Designing a nanobody against a ribonuclease P protein

How can a binder cover a surface where charged and greasy side chains sit side by side? This site, on the ribonuclease P protein component from the Patescibacteria group, combines lysines and a glutamate on a helix with hydrophobic residues and exposed backbone in nearby loops. Covering it strips water from polar groups, which then need new partners. Nothing here has been made or tested in a laboratory: all structures and binding effects are predictions.

Target sequence: MLPRLYRLKKKSDFNRLLKNGINSRYFNESLSIKFIGRIESQENSRFGFLVAKKYFKKATLRNKIRRKLRELIGQKLSLIKPGNDIVLIAKPGIENKKSIEIDKSLKIILEQAMLFKTQTK

Starting nanobody: DVQLVESGGGVVQPGGSLRLSCVASGYTSDFLSRGWYRQAPGKEREKVAHIYYDGETEYADSAKGRFTISRDESKNTVYLQMNSLRPEDTAAYYCRAVQADTVEIYWGQGTLVTVSS

Modelled complex:
Amino acid sequence: MLPRLYRLKKKSDFNRLLKNGINSRYFNESLSIKFIGRIESQENSRFGFLVAKKYFKKATLRNKIRRKLRELIGQKLSLIKPGNDIVLIAKPGIENKKSIEIDKSLKIILEQAMLFKTQTK
Amino acid sequence: DVQLVESGGGVVQPGGSLRLSCVASGYTSDFLSRGWYRQAPGKEREKVAHIYYDGETEYADSAKGRFTISRDESKNTVYLQMNSLRPEDTAAYYCRAVQADTVEIYWGQGTLVTVSS
């Protein structure tokens, strides 16, 4: 599960990120991403999950997708850089993917965005 | 643990070409990404090129049009073809790899490229 301290809570923060975040050159078959660095870069990164009603008509399906993405991000929190507000955007077709496929897509998009922590040689 | 061994560095005249190789061993899964970085004396290490698991590539502006990243999966080798080399390309070049299952980042020891007349 994704702890509440790592969730993008305020609607205004979510909307600001969608409007002003670094544009998602980073996308794949299942996901796209927007993110923005915060001034206080020491604080935990915060995650939002956009699952649009336009593409996913049933609320139960949207909640299932959100829950899956929260679970996968929760497993990677120690590996992800602090100080960013991040929204993950579900693309049509994700509902037909296995968890391992979604996890790989998530890892790729986070790596493309350079959001994984640097390790010493 | 993953080990990365670079080769192909050397001294070359401006306008010349070099091909760098990076051979990986000790890995437990496919690589999420592999790439090349460089560091000139007194400067920070900077990205030159990445190749991702799905085959997508990405280049720094300074490398576009002159450098090509490629891979040979049968040899677990990533290449950087460097053409039209300039003195400002002089640097130590480092291979970087990210293992897909662990998301651990590994670096090679570097290979020196010197571009001078």

Residues are numbered sequentially along each chain, not by an antibody scheme. At the start, binder L32 in CDR1 lies against target K107, I108 and E111. Target E111 also forms a hydrogen bond with binder S33 and a salt bridge with binder R96. In CDR2, binder Y52 meets target E111 and Q112, while in CDR3, binder V103 rests against target L79, K107 and F116. Each step mutates the nanobody and is compared with the best design so far.

Step 1. E56Q in CDR2 is predicted to bind better. The glutamate has no lasting partner, whereas the glutamine hydrogen-bonds to the backbone of target F27. An amide can donate a hydrogen bond and a carboxylate cannot, which may explain the gain. Binder E58 also picks up contact with target Y26, including a hydrogen bond, though binder K64 comes near the like-charged target R25. The mutation is carried forward.

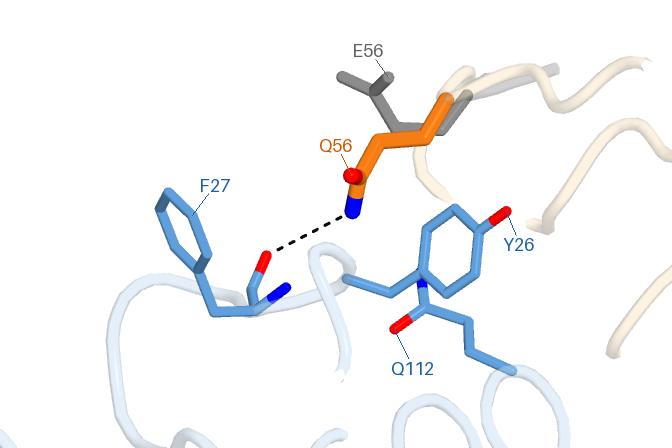
E56Q beside target Y26, F27 and Q112, with the old side chain gray, the new one orange and target residues blue. Each close-up shows one of several predicted models, with close polar atoms joined by dashes; a bond that most other predictions lack is treated as absent in the text.

Step 2. E104V in CDR3 leaves predicted affinity about the same. Either side chain only grazes target Q119, so the charge seems to matter little here. Elsewhere, binder Y52 gains contact with target I108 while binder H50 leaves target M114. The mutation is not adopted.

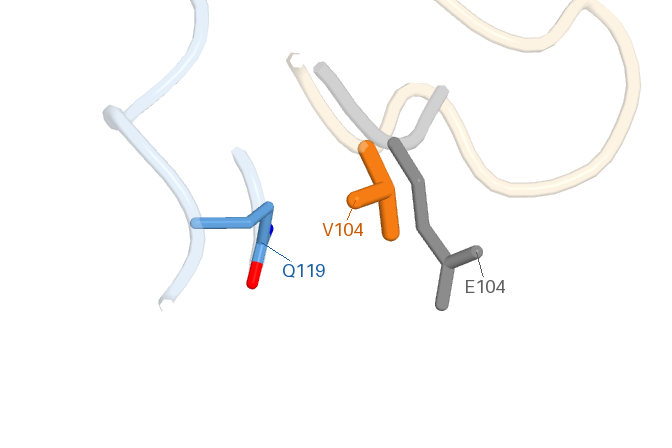
E104V with target Q119.

Step 3. V103S in CDR3 underperforms severely in silico. The valine lies against target K107 and F116, and with serine the complex can no longer be modelled reliably. An aromatic ring and the carbon stem of a lysine offer a nonpolar surface, which a small hydroxyl side chain probably covers poorly. Valine stays.

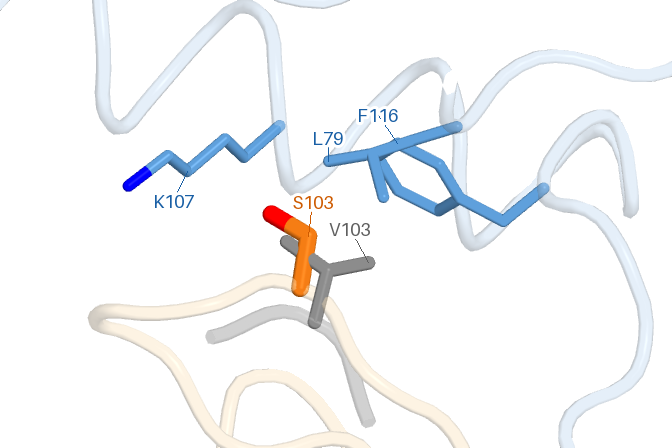
V103S with target L79, K107 and F116.

Step 4. L32P, Y52R and I105E, one in each CDR, are together predicted to bind far worse. No dependable arrangement emerges, and the set is dropped. Proline replaces the leucine lying on the target helix, arginine replaces the ring against target E111 and Q112, and glutamate replaces an isoleucine that touches target Q119 and bonds to it through the backbone. Any of these could be responsible.

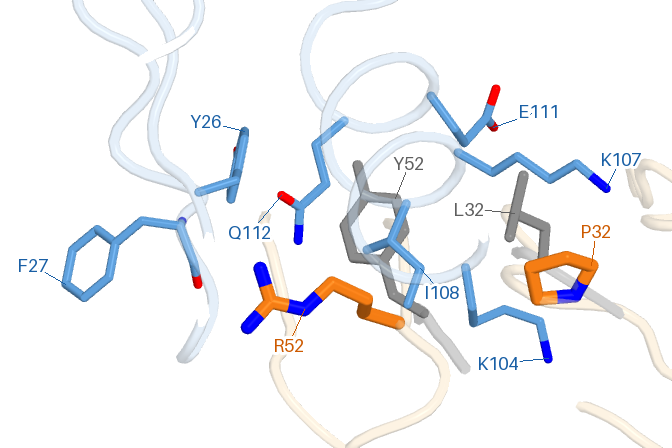
Y52R and L32P, laid onto the earlier design's pose, near target K107, I108, E111 and Q112.

Step 5. L32D, D54E and D101K are expected to reduce affinity sharply, leaving the binder's placement uncertain. Binder D54 in CDR2 and D101 in CDR3 only skim target I108 and K107, respectively. Suspicion falls mostly on L32D, which would put a negative charge beside target I108 and E111, although a lysine near target K107 could also be repelled. None is kept.

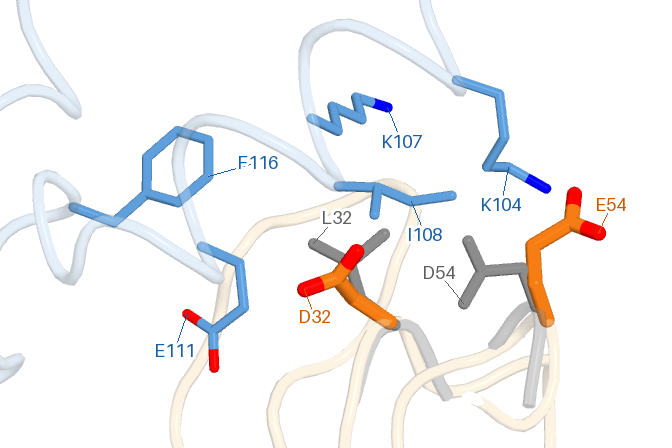
L32D and D54E, laid onto the earlier design's pose, near target K107, I108 and E111.

Step 6. With S33Y in CDR1 and V98N and I105T in CDR3, predicted affinity hardly changes. The tyrosine preserves the serine's hydrogen bond to target E111, and the asparagine adds one, but the threonine gives up the contacts with target Q119. As the nanobody repositions, binder D30 forms a salt bridge with target K104, while binder L32 and Y52 lose contact with target E111. Gains and losses may cancel, and the best design so far stands.

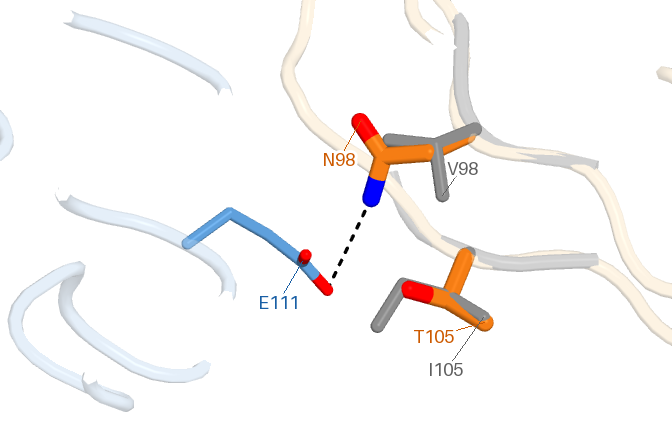
I105T and V98N near target E111, with the old binder laid onto the new pose.

Step 7. D54N in CDR2 performs about equally in silico. The aspartate brushes target I108, and the asparagine extends this faint contact to target F27 and N28. Binder Q56 gains a hydrogen bond to target Q112, without evident benefit. The charge at position 54 appears unimportant, and the aspartate is retained.

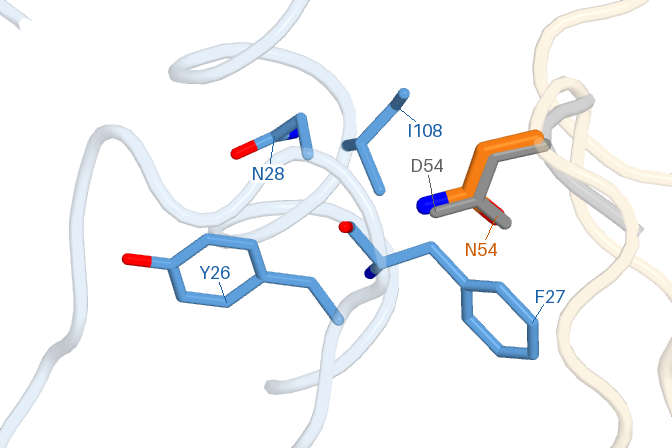
D54N with target Y26, F27, N28 and I108.

Step 8. S29G in CDR1 is predicted to bind about as well. Neither residue makes persistent contact with the target. Glycine allows the backbone more freedom, but that has no apparent consequence here, and serine remains.

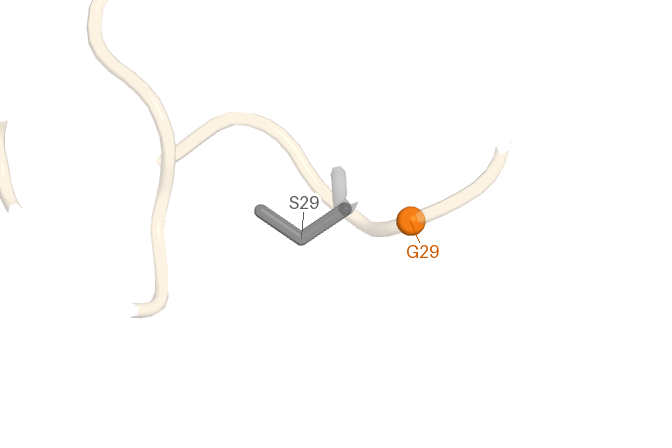
S29G, with no target residue close enough to be drawn.

Step 9. Y52F and E58Q in CDR2, with V98R in CDR3, outperform the best design so far in silico. The phenylalanine keeps the tyrosine's contacts with target E111 and Q112, suggesting that the ring is enough. The glutamine trades a salt bridge with target R25 and a hydrogen bond with target Y26 for a hydrogen bond to the backbone of target Q112.

Where valine merely touches target E111, the arginine forms a salt bridge with it, lies against target F116 and hydrogen-bonds to the backbone of target K117. A long stem with a charged tip suits such mixed surroundings, though its contribution cannot be separated from the rest. The binder also settles differently, pairing its D30 with target K104 and moving its K64 away from target R25. All three mutations are carried forward.

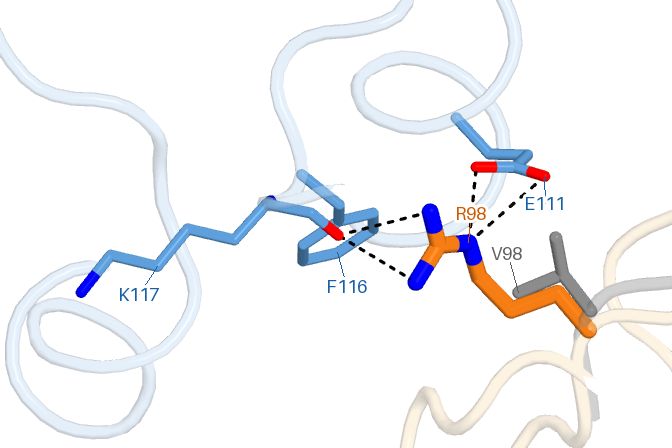
V98R with target E111, F116 and K117.

Step 10. I105L in CDR3 is expected to have little effect on affinity. The isoleucine touches target T118 and T120, while the leucine touches only T118. This part of the target's tail seems to accept either shape, and isoleucine is kept.

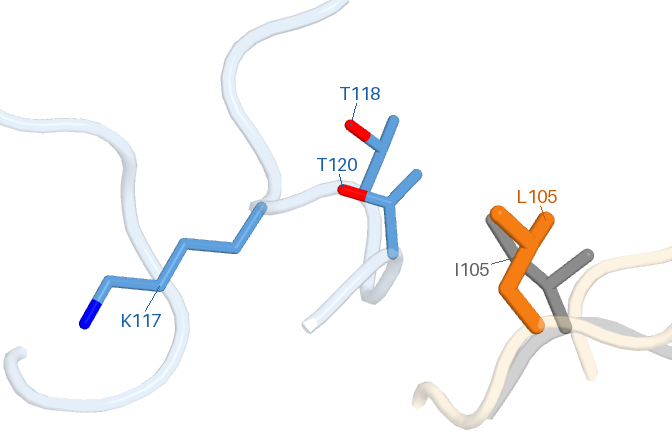
I105L with target K117, T118 and T120.

Step 11. Predicted affinity is lower with L32I, D54V and R96Y. The isoleucine keeps the leucine's contacts and adds target I108, which the valine at position 54 now scarcely reaches. In CDR3, the tyrosine replaces the arginine's salt bridge to target E111 with a hydrogen bond. Losing that charge pairing is a plausible cause, but the binder also moves and makes new contacts with target Y26, Q112 and M114. The set is discarded.

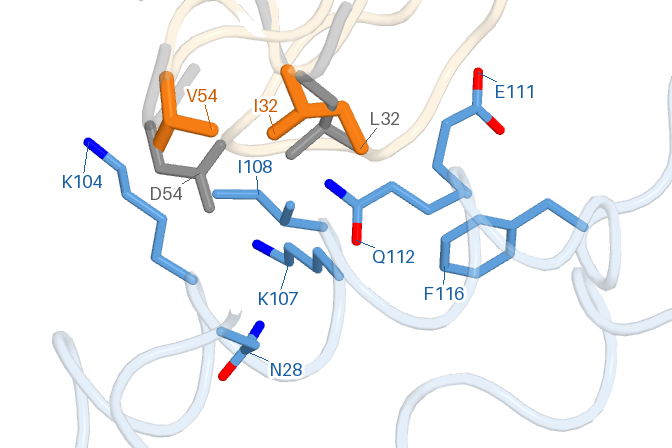
L32I and D54V near target K107, I108, E111 and F116.

Step 12. D30A, S33F and D101N underperform by a wide margin in silico, and yield no trustworthy model of the complex. Alanine cannot maintain the salt bridge to target K104, and phenylalanine cannot hydrogen-bond to target E111. Binder D101 has only glancing contact with target K107. Since tyrosine is tolerated at position 33 in step 6, the missing hydroxyl may matter more than the bulk, though the other mutations cloud the comparison. None is adopted.

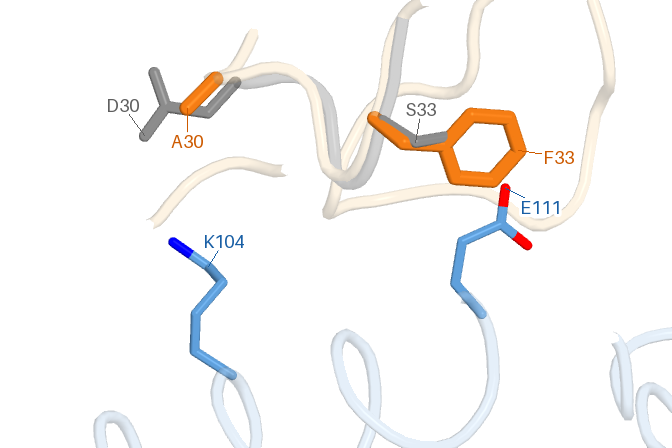
S33F and D30A, laid onto the earlier design's pose, with target K104 and E111.

Step 13. S33A, D54L and R98L are predicted to bind much worse, with no clear binding geometry. The alanine and the leucine at position 98 remove polar partners of target E111, while D54L alters the contact with target I108. Covering a carboxylate while withdrawing its partners is probably costly, but no single mutation can be blamed. The best design so far is unchanged.

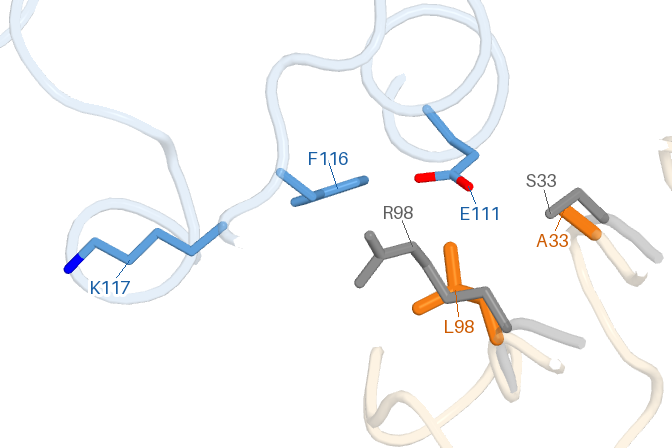
R98L and S33A with target E111, F116 and K117.

Step 14. A100L, V103L and E104V, all in CDR3, are expected to enhance affinity. Binder L100 keeps the alanine's backbone hydrogen bond to target K107 and also reaches target K104. Binder L103 touches target K107 as well as the valine's partners, L79 and F116. Binder V104 meets target K121, as the glutamate does.

Elsewhere, binder L32 gains target I108 and F116, and binder I105 bonds backbone to backbone with target Q119, while binder D30 loses its salt bridge. E104V alone is neutral on the earlier design in step 2, so fuller nonpolar contact from the leucines is the likelier explanation. All three are carried forward.

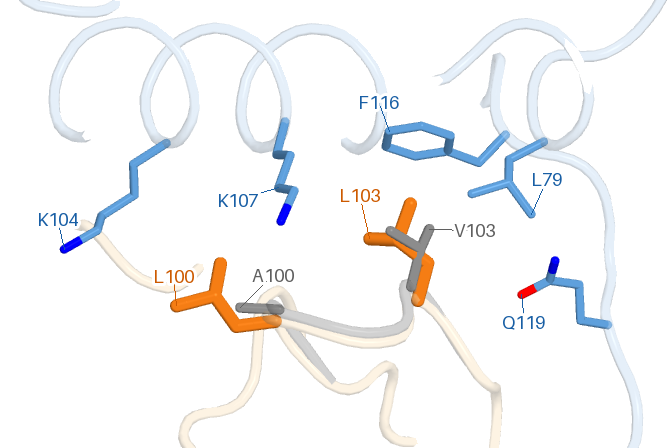
V103L and A100L with target L79, K104, K107 and F116.

Step 15. The combination of S33T, Y53M and I105Y underperforms in silico. Threonine still touches target E111 but, despite its hydroxyl, loses the hydrogen bond. In CDR2, methionine keeps the tyrosine's contacts with target K104 and I108. Binder Y105 touches target T118 and Q119 without the backbone bond, and binder L32 leaves target F116. The lost hydrogen bonds may account for the decline, and the set is dropped.

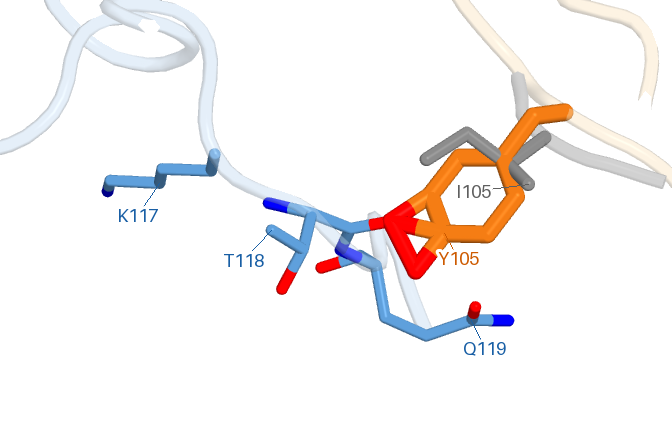
I105Y with target K117, T118 and Q119.

Step 16. Y53L, R98D and L100K give a far lower predicted affinity, and the binder cannot be placed with any certainty. Aspartate would face target E111 where arginine forms a salt bridge, and lysine would sit near target K104 and K107. Repulsion at either place is plausible, and Y53L also removes a ring from target K104 and I108. The best design so far stands.

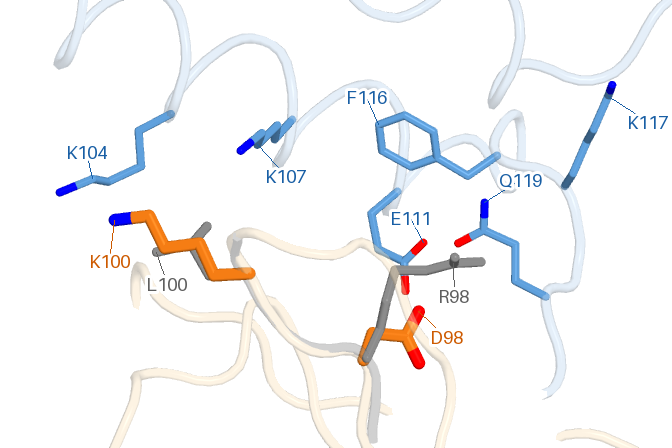
R98D and L100K, laid onto the earlier design's pose, near target K104, K107, E111 and F116.

Step 17. Q56M in CDR2 makes no clear difference to predicted binding. Methionine gives up the contact with target Y26 and the hydrogen bond to the backbone of target F27, and only brushes target Q112. Binder W107 gains contact with target T120. The contacts do not readily explain the tie, which hints that removing the glutamate matters more in step 1 than the new bond. Glutamine stays.

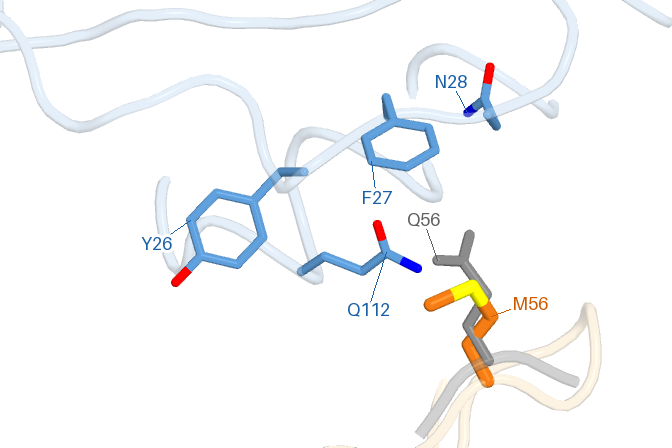
Q56M with target Y26, F27, N28 and Q112.

Step 18. L32Q in CDR1 is expected to reduce affinity greatly. The leucine lies among target K107, I108, E111 and F116. Glutamine adds a hydrogen bond to the backbone of target K107 but loses target I108 and F116. Binder D54 also leaves target I108, and binder L100 loses its backbone bond. The new polar contact apparently cannot repay the lost hydrophobic ones, so leucine stays.

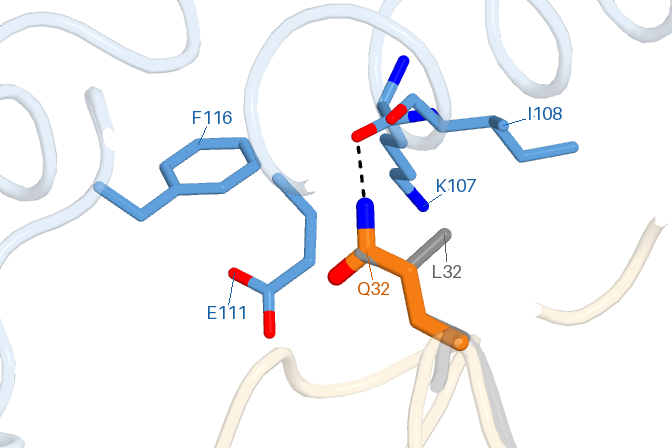
L32Q with target K107, I108, E111 and F116.

The best design overall comes from step 14 and carries Y52F, E56Q, E58Q, V98R, A100L, V103L and E104V. It is predicted to bind far better than the starting nanobody, and its interface is modelled with confidence.

Final nanobody: DVQLVESGGGVVQPGGSLRLSCVASGYTSDFLSRGWYRQAPGKEREKVAHIFYDGQTQYADSAKGRFTISRDESKNTVYLQMNSLRPEDTAAYYCRARQLDTLVIYWGQGTLVTVSS

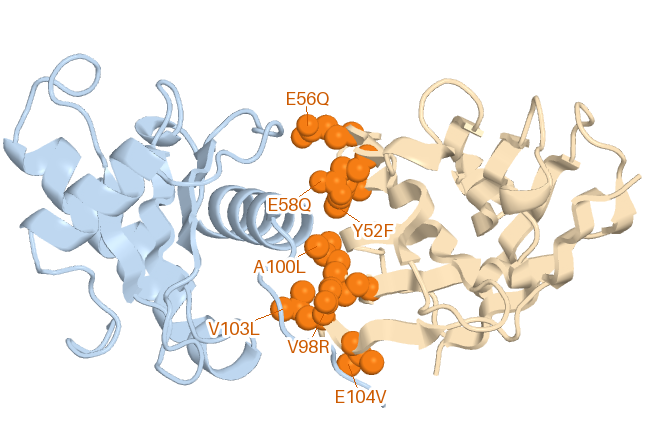
The whole final complex, with the target pale blue, the binder pale orange and side chains that differ from the start as orange spheres.

What does this target want from a binder? The predictions favor hydrophobic side chains at binder positions 32 and 103, covering target L79, I108, F116 and the stem of K107. This is the firmest lesson, since a lone polar substitution at either position is very costly in silico.

They also favor surrounding target E111 with polar partners: a well-placed hydroxyl at binder position 33 and arginines at 96 and 98. The best design adds an aromatic ring at 52, leucine at 100, neutral side chains at 56 and 58 near target Y26, and a backbone bond from binder 105 to target Q119. Most of these preferences come from combined mutations and are less certain. Binder positions 29, 54 and 104 tolerate the single changes tried.

The predictions argue against making the hydrophobic contacts polar or depriving target E111 of its partners. More tentatively, they disfavor an acid next to that glutamate or a positive charge beside target K104 and K107.